# Exploring a nanobody interface through substitutions

The target is a virulence factor domain-containing protein from Alphaproteobacteria.

Target sequence: MASTDITLVCWRDIPAQVIVGKGRKAAKQVLPERFEQAIDRAAMKVGAADTDAYLAEWRKTSLGSQEGDPSDIAAREIARLDAEYDQERLKQLIANDGWA

Starting nanobody, numbered sequentially along the chain: DVQLVESGGGLVQPGGSLRLSCAASGFTISSANMGWFRQAPGKEREFIGAILRIRGRTYYAISERGRFTISRDNSKNTLYLQMNSLRPEDTAVYYCAATDLSFADLVANPEDNYWGQGTLVTVSS

Folding the sequences together gives this model.
């Protein structure tokens, strides 16, 4: 079975989206709304109010690779990240300007 | 079926104002990151600004801040672009775009967006 790369898309260190695979066939899923809420709060806190400042903070990191259906992998990674990043951890990220 | 239909374009004199509309169907606009783009003849498509699904937060290209305002009316499922103090260099086809992905994808990955067909704005005396 082929392994498929898993990419985490973040604003600074706050997760936003999971991508499994590459190109047009990649499965892309966004994390629950509270992650975007945290990103918005961090961005406003640090004064990243214009488009260039905001977009400059987006980053990608590897979550390794897995075998299987890309959509199933994305859904499982979303569930794992949702559980890992509870409200307290998101508060800490916001307090530290979006950084871990 | 997701559909975006822009309207409100036309001929306007320098210094004038126009309000563009983007009527959406097939999805609720408050659930999407949406934006306005324009393309002048012979130029690349240019980002104007966006309204995010989170809190209706707006972001504008630096060059357009202060003259253009993005808003939405959720009851009409319609996105707006208010353009003031128009100049001849604002002449372009204006496009509405939407994505269920991140705001970064709206700007960086245009092939993943839903697009309207555009509305022509001509600024000329």
């Amino acid at each position: 079975m082929a392994s498929t790369d898993i990419t985490l898309v973040c604003w600074r260190d706050i997760p936003a989206q999971v991508i499994v695979g590459k190109g047009r066939k990649a499965a892309k899923q966004v994390l629950p709304e509270r992650f975007e809420q945290a990103i918005d709060r961090a961005a406003m806190k640090v004064g990243a109010a214009d488009t260039d400042a905001y977009l400059a903070e987006w980053r990608k990191t590897s979550l390794g690779s897995q075998e299987g259906d890309p959509s199933d992998i994305a859904a499982r990674e979303i569930a794992r990240l949702d559980a890992e990043y509870d409200q307290e951890r998101l508060k800490q990220l916001i307090a530290n300007d979006g950084w871990a | 079926d997701v559909q975006l239909v822009e309207s409100g374009g036309g001929l306007v004199q320098p210094g004038g104002s126009l309000r563009l509309s983007c009527a959406a169907s097939g999805f609720t606009i408050s659930s999407a990151n949406m934006g306005w783009f324009r393309q002048a003849p012979g130029k690349e498509r240019e980002f104007i600004g966006a309204i995010l699904r989170i809190r209706g937060r707006t972001y504008y290209a630096i060059s357009e801040r202060g003259r253009f305002t993005i808003s939405r009316d959720n009851s009409k499922n319609t996105l707006y672009l208010q353009m003031n103090s128009l100049r001849p260099e604002d002449t372009a086809v204006y496009y509405c775009a939407a994505t269920d992905l991140s705001f970064a994808d709206l700007v960086a990955n245009p092939e993943d967006n839903y697009w309207g067909q555009g509305t022509l704005v001509t600024v000329s005396s």

All structures and outcomes here come from computation and have not been measured by experiment.

## Round 1

The binder carrying Leu52 to Ile, Leu101 to Asp and Phe103 to Tyr is predicted to bind far less well than its parent sequence, the starting design.

In the parent's CDR3 loop, Leu101 rests against target Lys28 and Phe103 against target Tyr54 and Leu55, while Leu52 in CDR2 only grazes target Tyr54. The variant cannot be placed reliably on the target. Making two hydrophobic CDR3 residues more polar may be the problem.

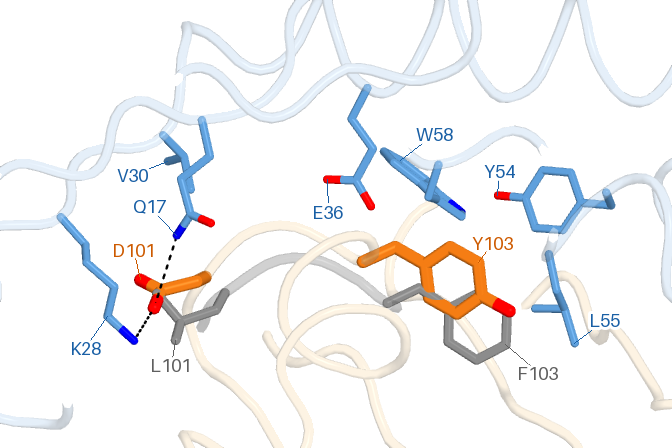
Leu101 to Asp and Phe103 to Tyr near target Lys28, Tyr54 and Leu55, with old side chains gray, new ones orange and target residues blue. Throughout, dashed lines are the polar contacts of just the one model drawn; the text follows the consensus of the predictions, so the two can differ.

## Round 2

Following Leu101 to Gly, Phe103 to Tyr and Asp105 to Ser, the complex is predicted to be far less stable.

Glycine removes the side chain that meets target Lys28, tyrosine adds a hydroxyl near target Tyr54 and Leu55, and serine may be too short to keep Asp105's hydrogen bond to target Gln17. No dependable structure emerges to show which loss matters.

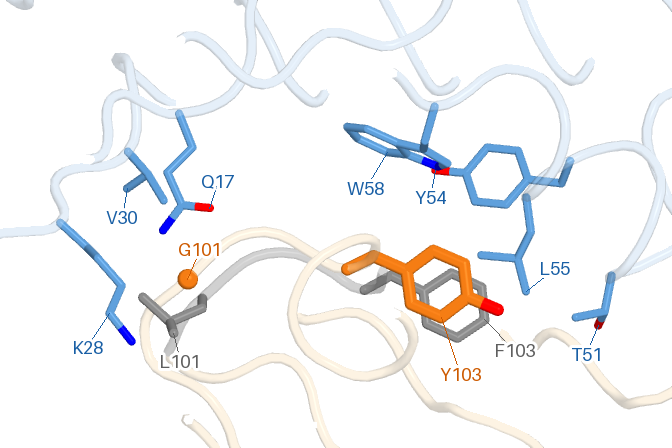
Phe103 to Tyr and Leu101 to Gly, with target Lys28, Tyr54 and Leu55.

## Round 3

If the binder takes Arg53 to His and Ser102 to Tyr, it is expected to bind far less strongly.

In CDR2, Arg53's salt bridge with target Glu36 becomes a hydrogen bond from the mostly neutral histidine. In CDR3, Tyr102 still touches target Trp58 but lacks Ser102's backbone hydrogen bond to target Gln17. These weakened polar links probably outweigh the packing that binder Arg57 gains against target Asp40.

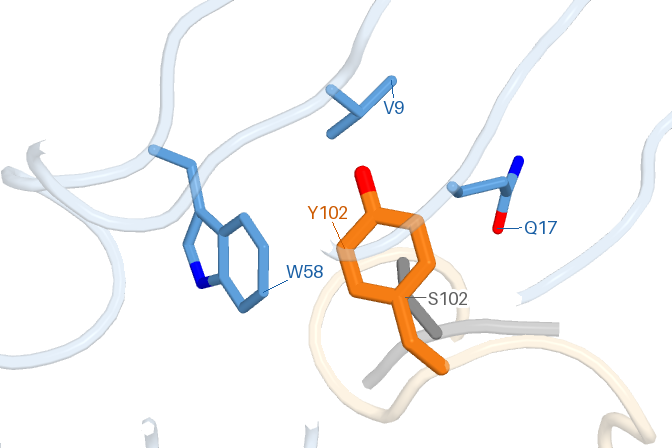
Ser102 to Tyr, with target Val9, Gln17 and Trp58.

## Round 4

With Asn33 to Arg, Arg55 to Gln and Arg57 to Glu, the binder falls far short of the parent sequence in predicted binding.

Asn33 in CDR1 only brushes target Glu36, but both CDR2 arginines form salt bridges with Asp40 on a target helix. The variant's position is uncertain, plausibly because glutamine offers that aspartate no charge and glutamate would repel it.

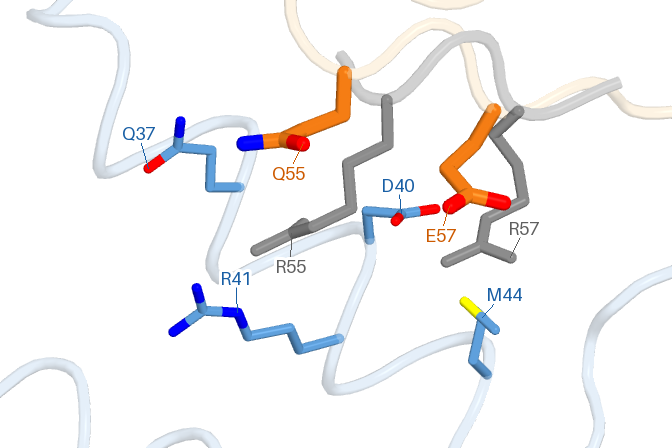
Arg57 to Glu and Arg55 to Gln, with target Gln37, Asp40, Arg41 and Met44.

## Round 5

After Asn33 to Asp, Arg53 to Ser and Tyr59 to Arg, the modelled complex is much less stable.

No clear binding arrangement results. Judging from the parent, target Glu36 would lose its partner Arg53 and gain an acidic neighbour, while target Thr51 and Tyr54 would lose the aromatic ring of CDR2's Tyr59.

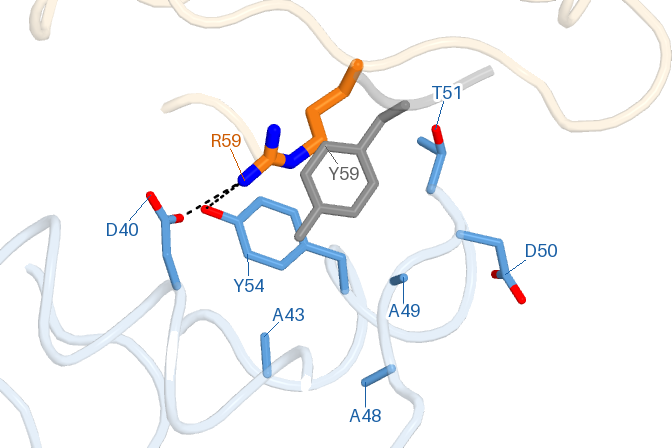
Tyr59 to Arg, with target Ala49, Asp50, Thr51 and Tyr54.

## Round 6

Given Ile54 to Val, Ala108 to Leu and Asp112 to Trp, the binder is predicted to bind far more strongly.

In CDR2, the smaller Val54 keeps its contacts with target Glu36, Gln37 and Asp40 but gives up Glu33. In CDR3, Leu108 just reaches target Leu55, whereas alanine makes no steady contact. Trp112 trades a salt bridge with target Lys28 for packing against that lysine and target Ile19. Elsewhere, binder Ile62 loses its packing with target Asp52, as does binder Phe103 with target Leu55.

Burying nonpolar surface under the tryptophan ring could explain the gain, though no substitution is tested alone. All three carry forward into the new parent sequence.

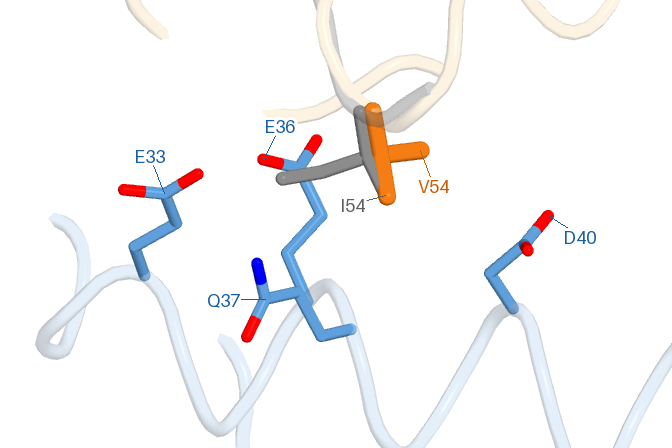
Ile54 to Val, with target Glu33, Glu36, Gln37 and Asp40.

## Round 7

The binder carrying Ala104 to Ser and Trp112 to Asp underperforms the parent sequence in predicted binding.

Ser104 sits against target Trp58 as alanine does. Asp112 restores the salt bridge with target Lys28 but no longer covers target Ile19. This hints that packing is worth more than charge here, although serine's added polarity may share the blame.

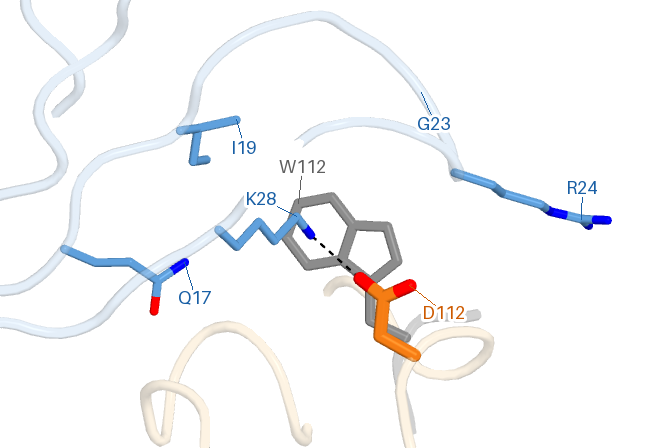
Trp112 to Asp, with target Ile19 and Lys28.

## Round 8

Following Tyr59 to Asn, Leu101 to Thr and Ala104 to Val, the computed complex is far less stable.

In this parent, Tyr59 lies across target Ala49, Asp50 and Tyr54, Leu101 meets target Lys28, and Ala104 meets target Trp58. The variant has no trustworthy placement. Asparagine and threonine offer less nonpolar surface, which may leave too little packing.

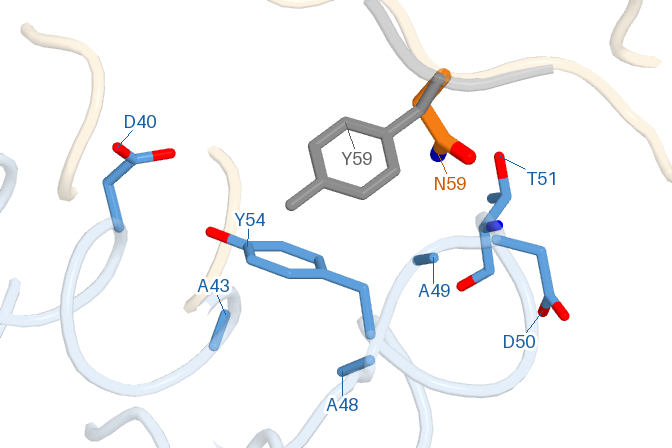
Tyr59 to Asn laid onto the parent's pose, with target Ala49, Asp50 and Tyr54.

## Round 9

If the binder takes Arg57 to Asn and Phe103 to Met, it is expected to bind much more weakly.

Asparagine cannot reproduce Arg57's salt bridge with target Asp40 and may not reach target Met44. Methionine stays hydrophobic but lacks the flat ring that Phe103 sets against target Tyr54. Either could matter, and the new contacts remain unresolved.

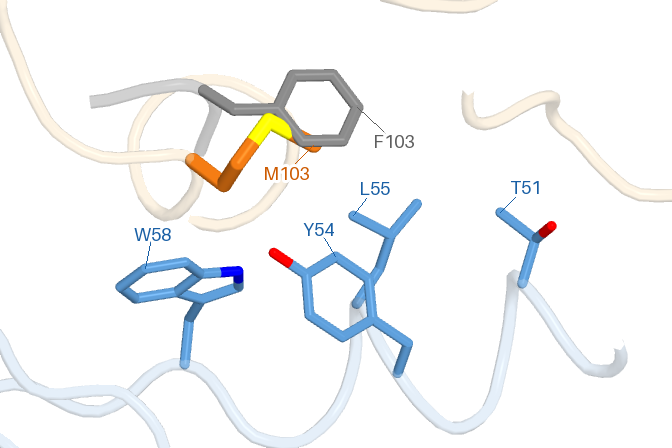
Phe103 to Met, with target Thr51, Tyr54, Leu55 and Trp58.

## Round 10

With Tyr59 to His and Ser102 to Leu, the binder trails the parent sequence by a wide margin in predicted binding.

Histidine offers target Ala49, Asp50 and Tyr54 a smaller, more polar ring. Leucine adds bulk where Ser102 fits beside target Gln17 and Trp58. Lost packing and crowding are both possible, but the variant finds no convincing fit to inspect.

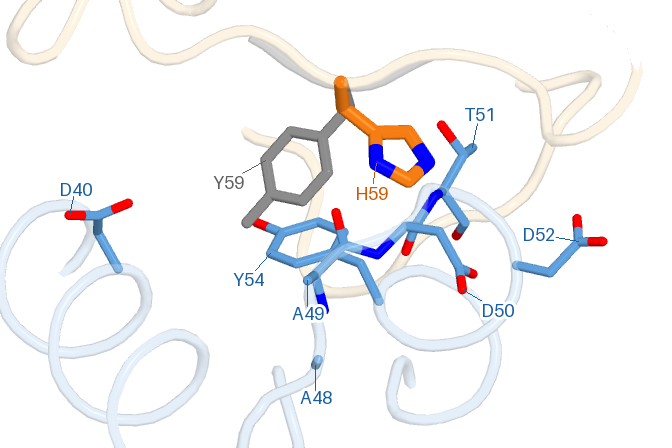
Tyr59 to His laid onto the parent's pose, with target Ala49, Asp50 and Tyr54.

## Round 11

After Asn33 to Lys, Leu101 to Ile and Val107 to Tyr, the complex is predicted to be much less stable.

Lysine could in principle pair with target Glu36, but no reliable structure supports that. Isoleucine reshapes the side chain facing target Lys28, and tyrosine may be too large for Val107's place against target Leu55.

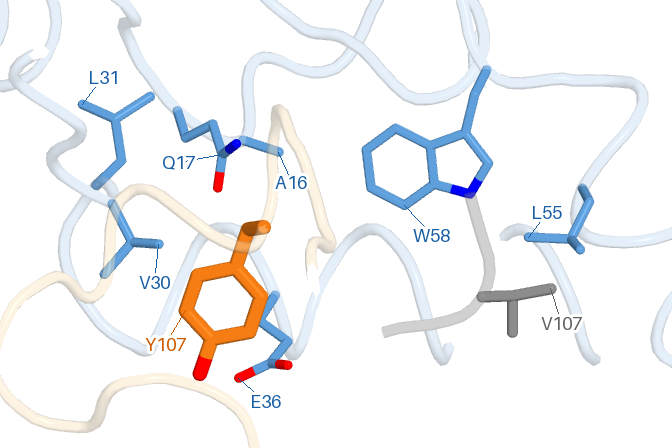
Val107 to Tyr laid onto the parent's pose, with target Val30, Leu55 and Trp58.

## Round 12

Given Arg55 to Leu, Ala104 to Val and Trp112 to Ile, the binder is expected to bind far less strongly.

Leu55 in the binder merely skims target Asp40, so the salt bridge is gone. Ile112 loses target Ile19 and hardly reaches target Lys28. Val104 touches target Leu55 as well as Trp58, and binder Ser102 gains a hydrogen bond to target Gln17, but these additions apparently cannot cover the losses.

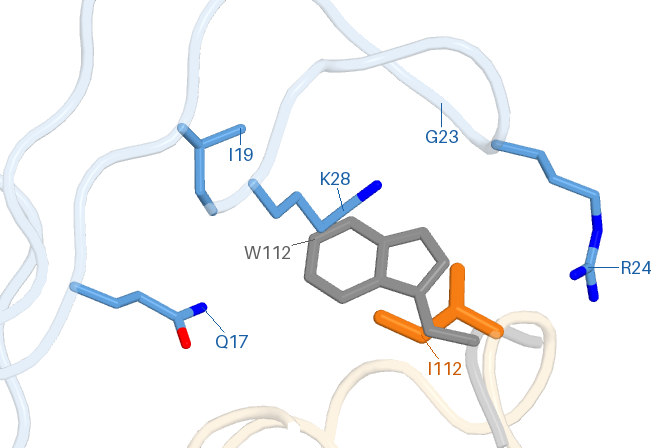
Trp112 to Ile, with target Gln17, Ile19 and Lys28.

## Round 13

The binder carrying Asn33 to Asp, Arg55 to His and Asp100 to Tyr is predicted to bind far less well than the parent sequence.

Asp33 puts a negative charge beside target Glu36. His55 only brushes target Gln37 and Asp40, forfeiting the salt bridge, and binder Val54 also loses its packing with Asp40. Position 100 in CDR3 makes only glancing contact with target Val30 either way. A poorer charge match to the acidic helix is the likely cause.

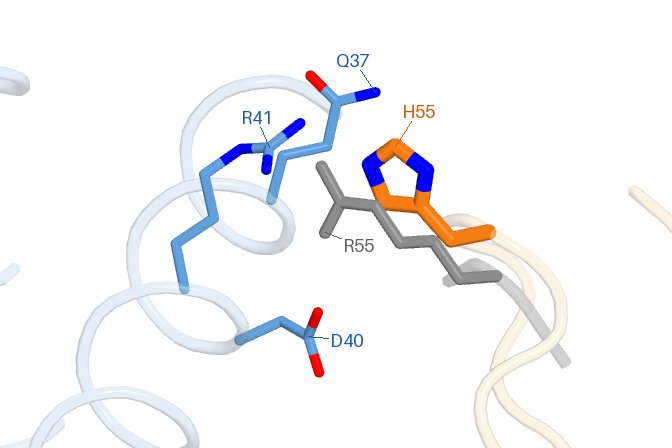
Arg55 to His, with target Gln37, Asp40 and Arg41.

## Round 14

Following Asn33 to Asp, Arg53 to Lys and Arg57 to His, the modelled complex is far less stable.

The variant settles into no clear position. Lysine preserves the charge facing target Glu36, but not arginine's reach or hydrogen-bonding geometry. Asp33 could repel that same glutamate, and histidine is unlikely to maintain the salt bridge with target Asp40.

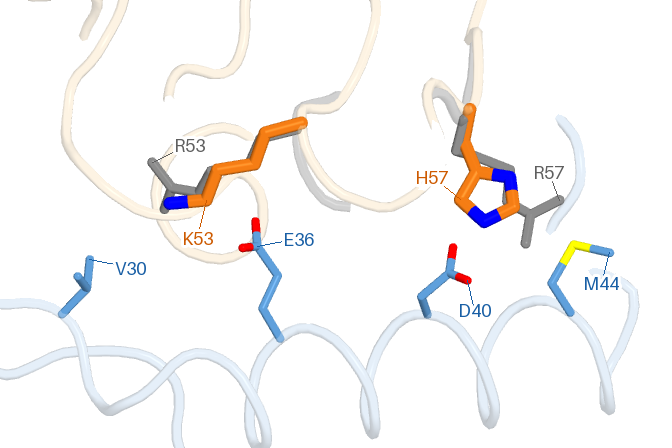
Arg57 to His and Arg53 to Lys laid onto the parent's pose, with target Glu36, Asp40 and Met44.

## Round 15

If the binder takes Ser31 to Thr and Ser102 to Thr, it is predicted to bind more strongly.

Position 31 in CDR1 has no lasting target contact before or after. Thr102 stays against target Trp58 and now packs against target Gln17, in place of the backbone hydrogen bond. Its extra methyl group may fill a small space, though an indirect effect of Thr31 cannot be excluded. Both substitutions join the parent sequence.

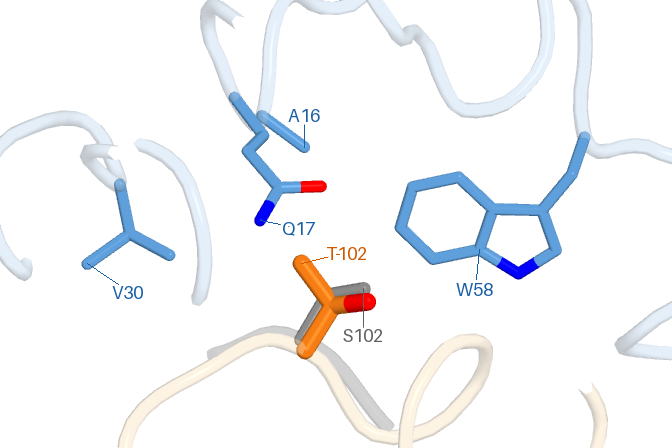
Ser102 to Thr, with target Ala16, Gln17, Val30 and Trp58.

## Round 16

With Arg55 to Lys, Arg57 to Asn and Tyr59 to Lys, the binder falls far behind the parent sequence in predicted binding.

In the parent, Arg55 pairs with target Asp40 and hydrogen bonds to the backbone of target Gln37, despite the positive target Arg41 nearby. Lysine may not copy that geometry. The other substitutions remove Arg57's charge beside target Asp40 and Tyr59's ring beside target Tyr54. The new contacts cannot be assigned with confidence.

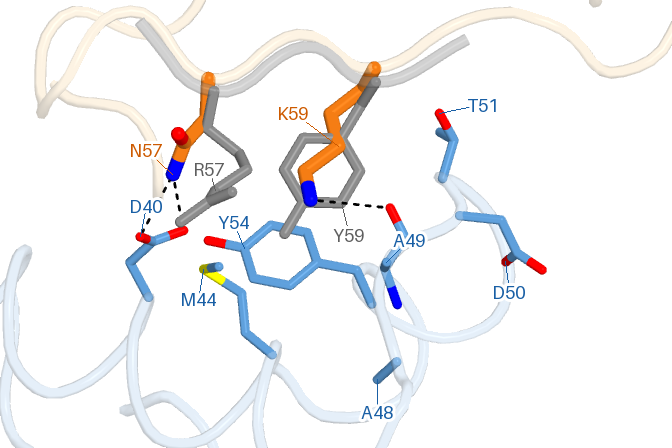
Tyr59 to Lys and Arg57 to Asn, with target Asp40, Met44, Asp50 and Tyr54.

## What this target wants

The best design comes from round 15. It carries Ser31 to Thr, Ile54 to Val, Ser102 to Thr, Ala108 to Leu and Asp112 to Trp, and is predicted to bind far better than the start, with a confidently modelled interface.

Final sequence: DVQLVESGGGLVQPGGSLRLSCAASGFTISTANMGWFRQAPGKEREFIGAILRVRGRTYYAISERGRFTISRDNSKNTLYLQMNSLRPEDTAVYYCAATDLTFADLVLNPEWNYWGQGTLVTVSS

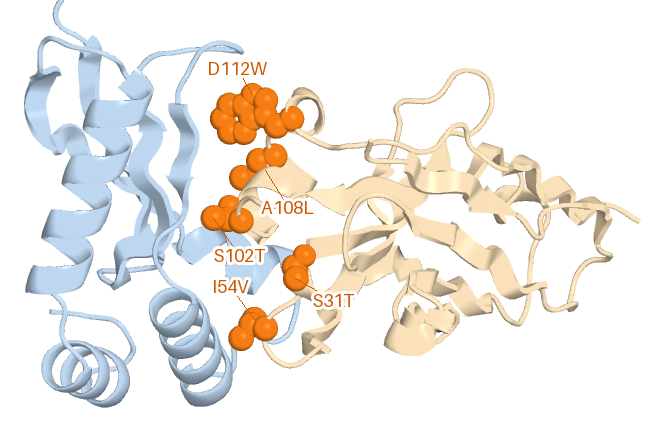
The whole final complex, with the target pale blue, the binder pale orange and side chains that differ from the start as orange spheres.

The predictions favor a positively charged CDR2 against the target's acidic helix face: binder Arg53 for Glu36, Arg55 and Arg57 for Asp40, and a compact Val54 alongside. They also favor keeping the aromatic Tyr59 against target Ala49, Asp50 and Tyr54. The binder's framework residues Phe47, Tyr60 and Ile62, never varied here, engage the target from Asp50 to Asp52.

In CDR3, the predictions favor well-fitted packing. Leu101 and the large Trp112 meet target Lys28, Phe103 meets target Tyr54, and Val107 meets target Leu55. The small Thr102 and Ala104 sit against target Trp58, while Asp105 hydrogen bonds to target Gln17.

They disfavor replacing the CDR2 arginines, putting an acid near target Glu36 or Asp40, altering the rings at binder positions 59 and 103, and adding large side chains at 102 or 107. Because every round combines substitutions, these preferences are inferred from groups of changes.